# Helical minibinder variants against a bacterial nucleotidyltransferase domain

The target is a bacterial protein containing a polymerase beta nucleotidyltransferase domain. Its site spans helices, strands and loops, and faces a 63-residue helical minibinder.

Target sequence: MDRNDALDIARKFASAVHANYHCRSVFLFGSHARGMNREESDIDIAVILEEFKNPMDIRLELMRLRRKIDSRIEPHPFRAKDFTPSNPIAHEILKSGRRIKTEAQPRWEKQQKKGKPISANPLI

Starting binder sequence: NSPEQDHLDEKLRAIQKLYAWLERMLKKVGSGASKRFARNEMAKTMAIIKQTKRDLVELAASQ

On one side of the site, target M56, L60 and M63 lie among the basic R59, R64 and R67. The middle holds the acidic D42, D44 and E74 alongside F29 and H76, while P88, I89 and E92 form the other side. All structures and binding outcomes here are computational estimates, and none has been measured. Each mutant is made from and compared with the parent sequence, the best design so far.

## The P88 and I89 patch and the middle of the site

V29R replaces a binder loop valine that rests on target P88. The edit is predicted to be harmless, and the parent sequence stays. R29 finds no lasting partner and the binder shifts position, so the valine's contact appears dispensable.

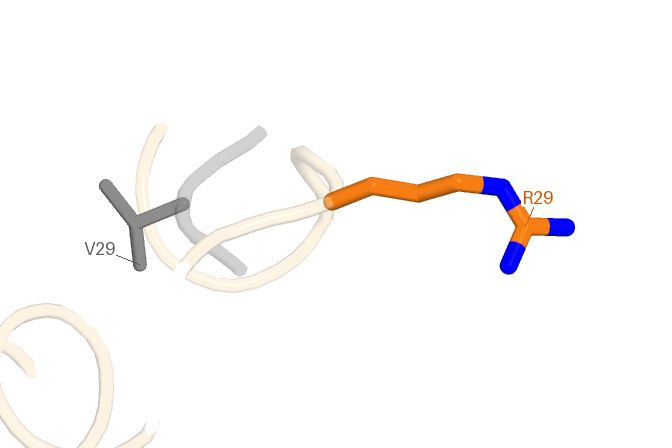
V29R, with the old side chain gray and the new one orange; target residues, blue in other close-ups, are too distant to be drawn. In every panel, a dashed line is a polar contact in that particular model; the discussion ignores those that don't recur across predictions.

L18S+R24L changes a leucine lying against target R59 and an arginine with no stable target contact. This mutant scores far below the parent sequence, and the binder cannot be placed reliably. Shortening residue 18 may remove useful packing, though R24L could share the blame.

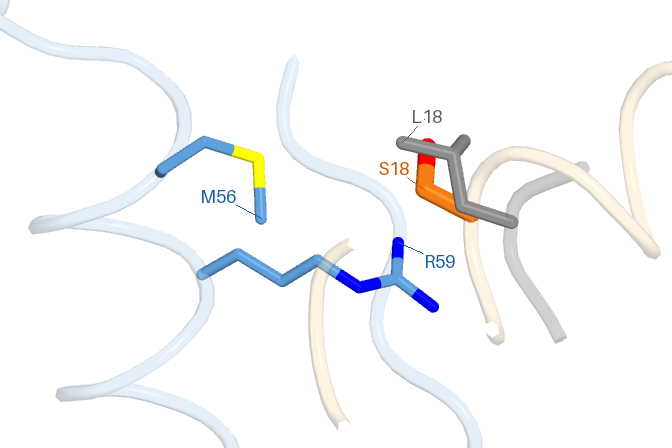
L18S beside target M56 and R59.

S34I alters a helix 2 serine that touches target P88. The score is about level with the parent sequence, which is kept. I34 still meets P88 while binder M25 loses target E92, and the larger hydrophobic group seems to offer no net benefit.

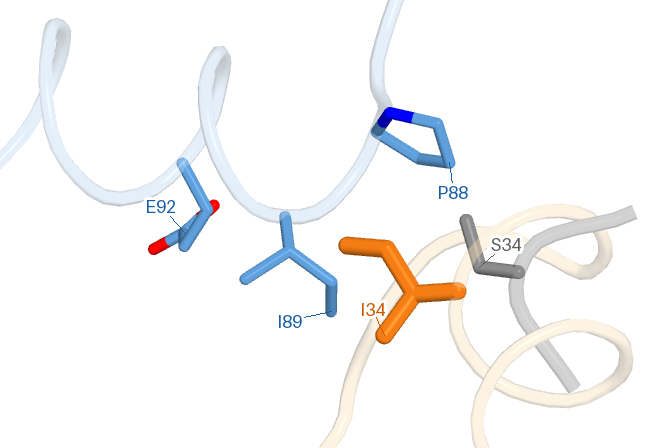
S34I with target P88, I89 and E92.

W21L+F37I exchanges two binder aromatics: W21, which contacts target F29, H76 and I89, and F37, which also meets I89. The pair is predicted to be very harmful. No dependable bound arrangement emerges, suggesting that at least one ring supplies surface that its smaller replacement cannot.

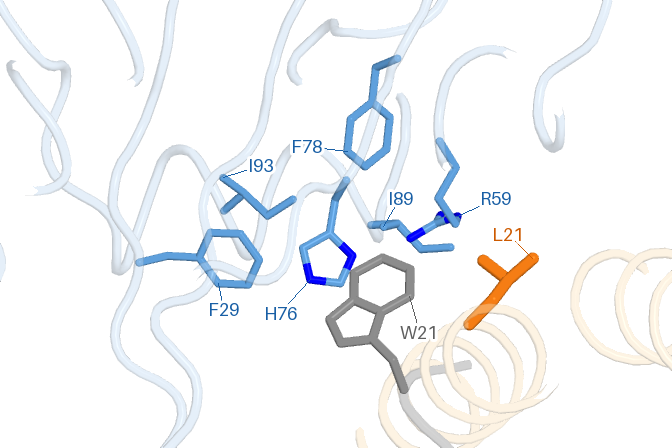
W21L among target F29, H76, F78 and I89.

A38V enlarges a helix 2 alanine that has no consistent target contact. It scores far above the parent sequence and is carried forward. V38 reaches target I89, and binder V29 gains contact with target E92. The two added methyl groups probably fill a gap beside I89, burying more of its hydrophobic surface.

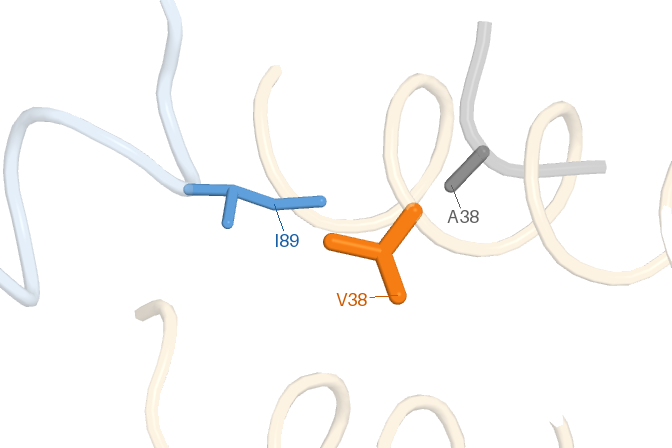
A38V next to target I89.

## Helix 1, from target M63 to E92

A14L edits a binder alanine sitting on target M63. It is predicted to be harmful and is dropped. L14 touches target M56, R59, L60 and M63, but binder E10 loses its salt bridges to R64 and R67, and binder V29 leaves E92. The bulkier residue may wedge the helix out of its fit, so more local contacts need not improve the whole interface.

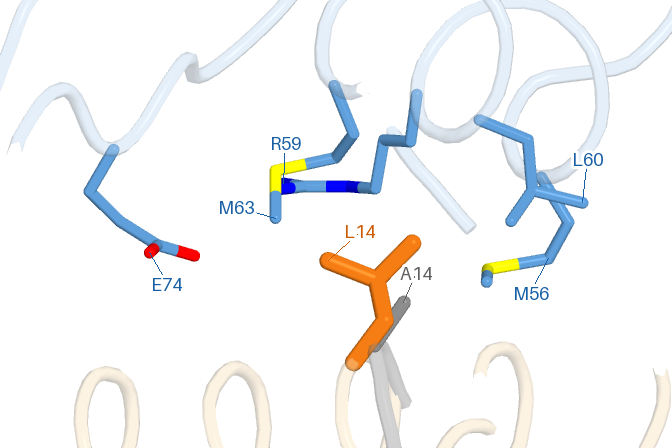
A14L with target M56, R59, L60 and M63.

In E10D+M25R, the original glutamate touches target L60 and pairs with R64 and R67, while the methionine lies across target I89 and E92. The result falls far below the parent sequence. D10 keeps only the R67 bridge, R25 trades packing for a bridge to E92, and binder V29 loses E92. A new ion pair may be poor compensation for uncovering I89, although neither edit is tested alone.

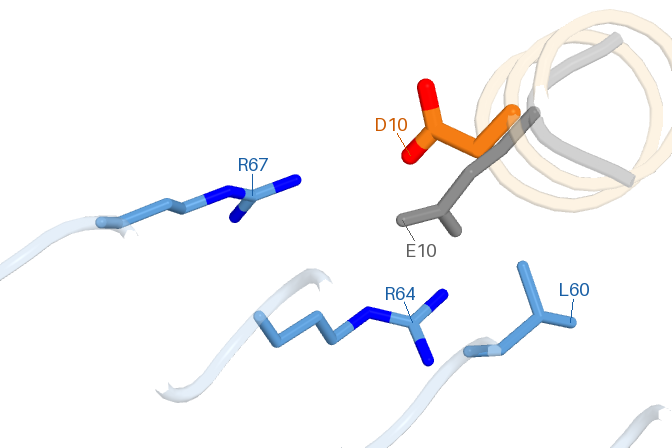
E10D facing target L60, R64 and R67.

W21F+L22I changes the tryptophan on target F29, H76 and I89, plus a leucine that only grazes I89. Together they are predicted to be harmless, but are not adopted. F21 retains the tryptophan's partners, suggesting that a smaller ring can serve, while I22 makes no regular contact. Binder R24 gains a salt bridge to target D44, and binder K28 and V29 settle against E92 and P88, respectively.

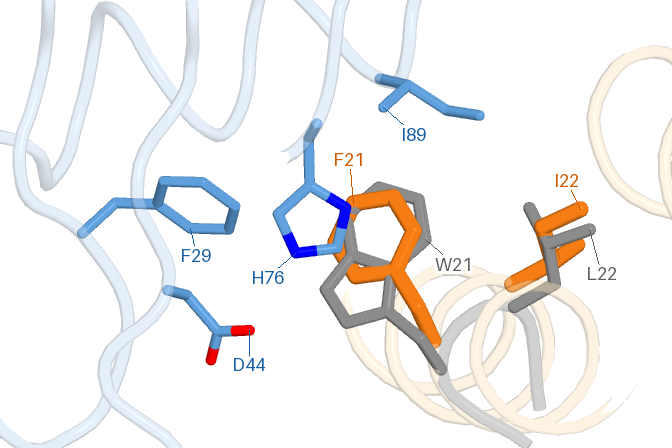
W21F+L22I with target F29, D44, H76 and I89.

## The rim around target I89 and E92

K28R swaps a binder lysine that brushes target G30 and E92. The score is essentially unchanged, so the lysine stays. R28 lies against E92, and binder R24 pairs with target D44. These polar contacts may gain little because water competes for the same groups.

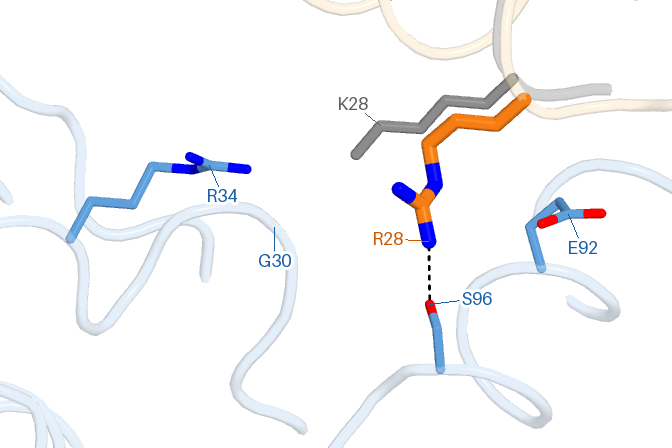
K28R near target G30, R34 and E92.

V38Y puts an aromatic ring in place of the valine touching target I89. It is predicted to be strongly harmful. Y38 still meets I89, but binder M25 loses both I89 and E92, and binder V29 loses E92. Alanine, valine and tyrosine together suggest a small space that valine fills and tyrosine overfills.

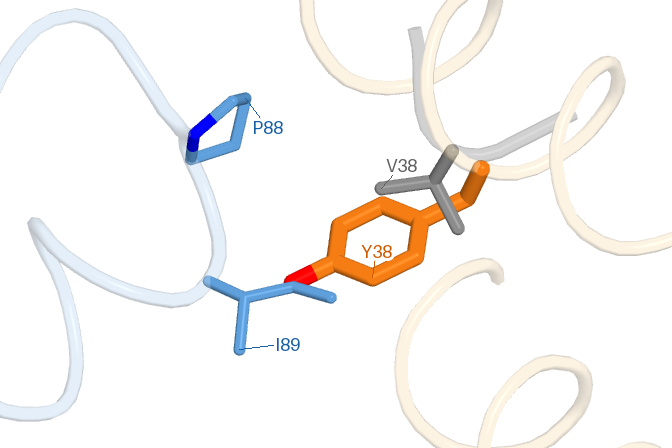
V38Y beside target P88 and I89.

K28I removes the charge from the lysine skimming target G30 and E92. The mutant scores about the same as the parent sequence and is set aside. I28 contacts E92 as binder V29 lets go of it. With lysine, arginine and isoleucine faring alike, positive charge seems optional here.

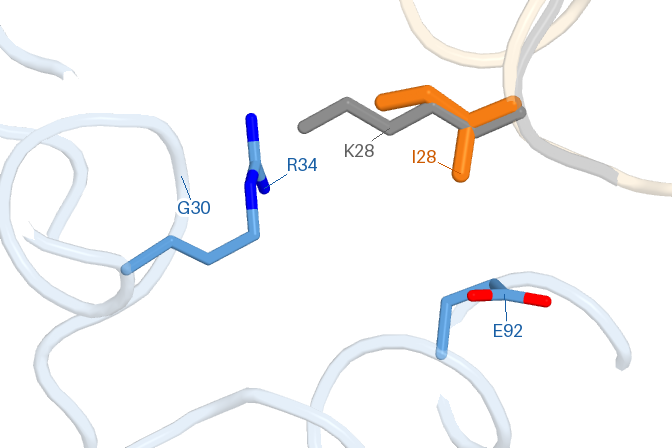
K28I near target G30, R34 and E92.

## The target's L60 helix and central strands

K11H+L18V changes a lysine lying along target M56 and L60, and the leucine on target R59. The combination scores far below the parent sequence. Both new residues keep those partners and binder K28 gains E92, yet binder A14 loses M63, K17 loses its D42 bridge, and V29 loses E92. Valine is short and branched near the backbone, so it might unsettle the helix's fit, but histidine may contribute too.

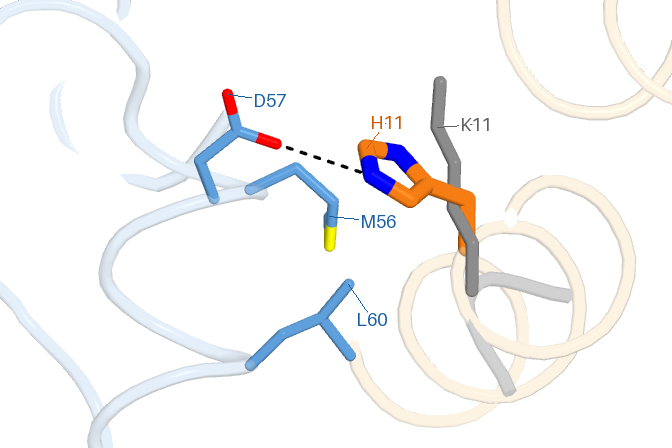
K11H with target M56, D57 and L60.

E10L+L18E replaces the glutamate bridging target R64 and R67, and the leucine against R59. The prediction is harmful. L10 retains only the contact with target L60, which binder K11 loses, while E18 both lies against R59 and pairs with its charge. That bridge apparently fails to offset the other changes.

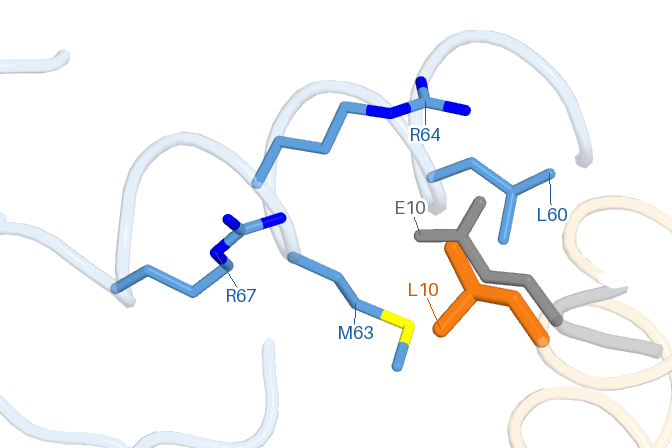
E10L facing target L60, M63, R64 and R67.

E10Y+K11G alters the same glutamate and its neighbour, the lysine on target M56 and L60. This pair is predicted to be very harmful. Y10 rests on L60 and M63 without salt bridges, and G11 hardly reaches L60. Glycine removes side-chain packing and tends to destabilize helices, a plausible cost that cannot be separated from the tyrosine's effect.

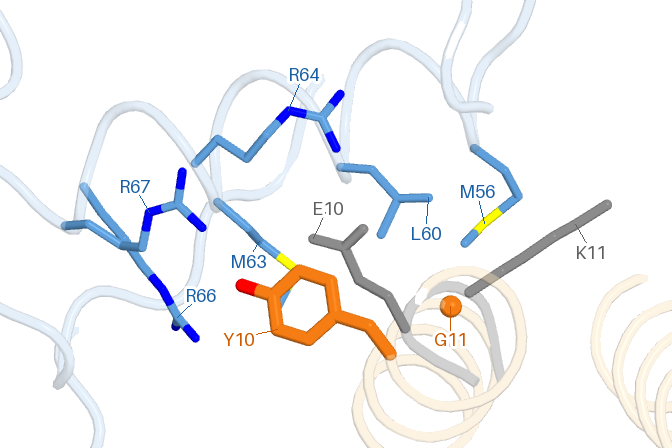
E10Y+K11G with target M56, L60, M63, R64 and R67.

W21T puts a small polar residue where the ring meets target F29, H76 and I89. It scores below the parent sequence. T21 keeps F29 and H76 but misses I89. Binder K17 loses its E74 bridge and V29 leaves E92, although R24 gains D44 and K28 gains E92. This single edit suggests that a broad ring spans the patch better.

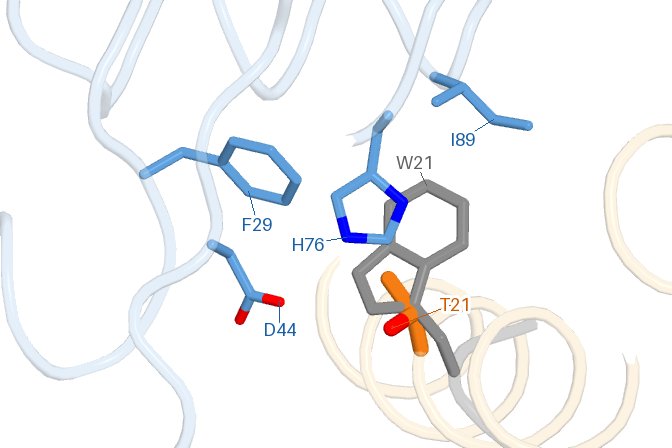
W21T among target F29, D44, H76 and I89.

K11R+K17H edits two binder lysines, one on target M56 and L60, the other bridging target D42 and E74. The mutant is predicted to be harmful. R11 preserves its packing, whereas H17 loses both bridges and only brushes E74. The shorter, mostly uncharged histidine is therefore the likelier cause, though it is not isolated.

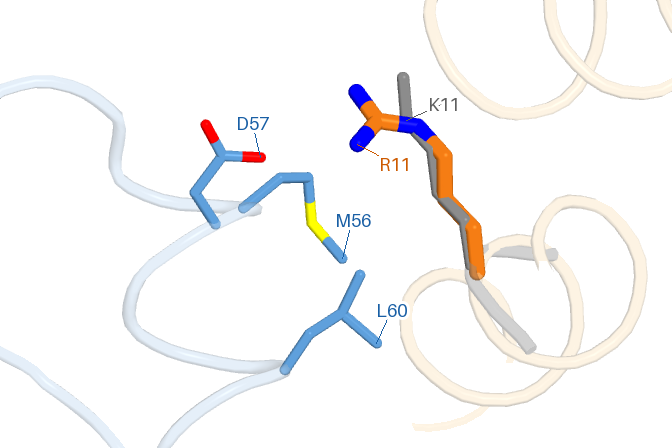
K11R with target M56, D57 and L60.

## The flanks of the site

E41I replaces a helix 2 glutamate in marginal contact with target I89. It is predicted to be harmless, and the parent sequence stands. I41 reaches N121 and L123 near the target's C-terminus, while binder K11 loses M56. The gain and loss may cancel.

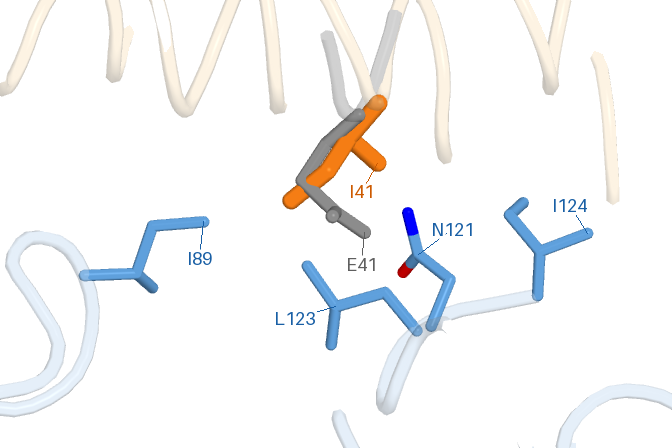
E41I with target I89, N121, L123 and I124.

E10Q+M25I neutralizes the partner of target R64 and R67 and changes the methionine on target I89 and E92. It scores on a par with the parent sequence and is not retained. Q10 merely skims L60 and M63, I25 keeps only E92, and binder E41 now contacts I89. The salt bridges at position 10 thus seem dispensable, at least in this combination.

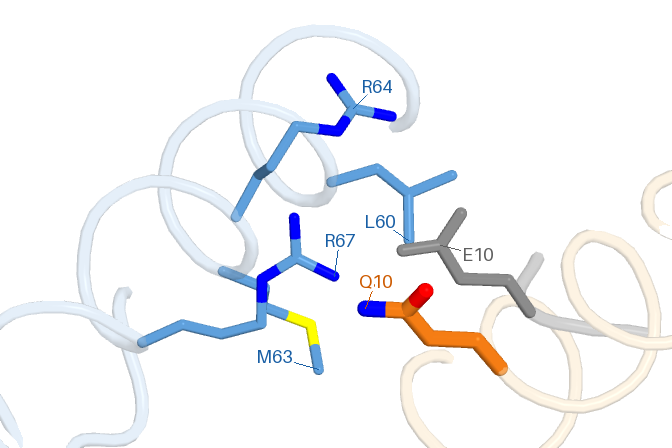
E10Q facing target L60, M63, R64 and R67.

I15S+L18K replaces two hydrophobic binder residues, which touch target M56 and R59, respectively. The pair is predicted to be helpful and is carried forward. S15 still contacts M56, and K18 lies against R59 despite their like charges. Lysine's long carbon chain may preserve the leucine's packing, but the contacts do not explain the gain, and neither edit can be credited alone.

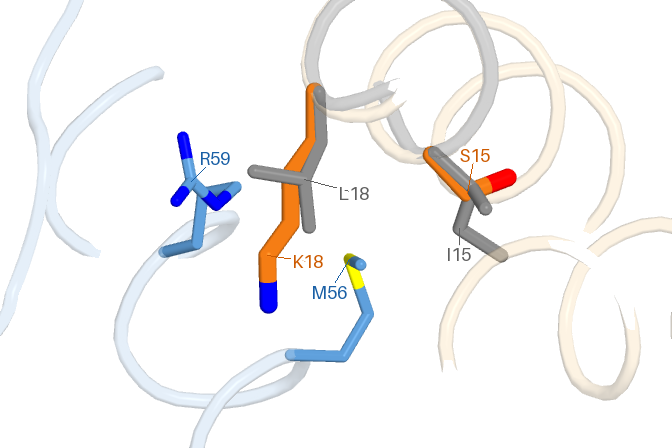
I15S+L18K beside target M56 and R59.

## The whole interface

The best design overall is A38V+I15S+L18K. It scores far above the start and has a confidently predicted interface.

Final binder sequence: NSPEQDHLDEKLRASQKKYAWLERMLKKVGSGASKRFVRNEMAKTMAIIKQTKRDLVELAASQ

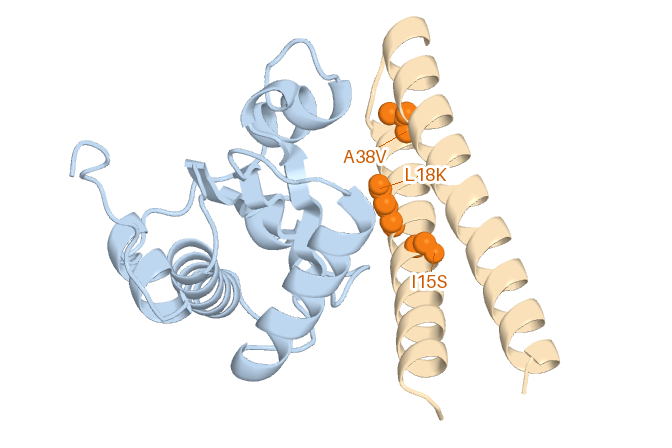
The final complex, with the target pale blue, the binder pale orange and the side chains changed by A38V+I15S+L18K as orange spheres.

The predictions favor a hydrophobic cluster around target I89: an aromatic ring at binder position 21 that also covers F29 and H76, a nonpolar residue at 25, and a compact valine at 38. Binder F37 completes the cluster against target N87, P88 and I89, though it is never edited alone. Along helix 1, they favor a small residue at 14 against M63, lysine at 17 for D42 and E74, and long side chains at 11 and 18, with K18 accompanied by S15. Except at position 14, these latter preferences rest on paired edits.

Binder positions 28, 29, 34 and 41 tolerate the substitutions tried. The predictions argue against excess bulk at 14 or 38, losing the ring at 21 and, less certainly, shortening 11, 17 or 18 or placing a charge at 25. Close fit appears to matter more to this target than additional salt bridges.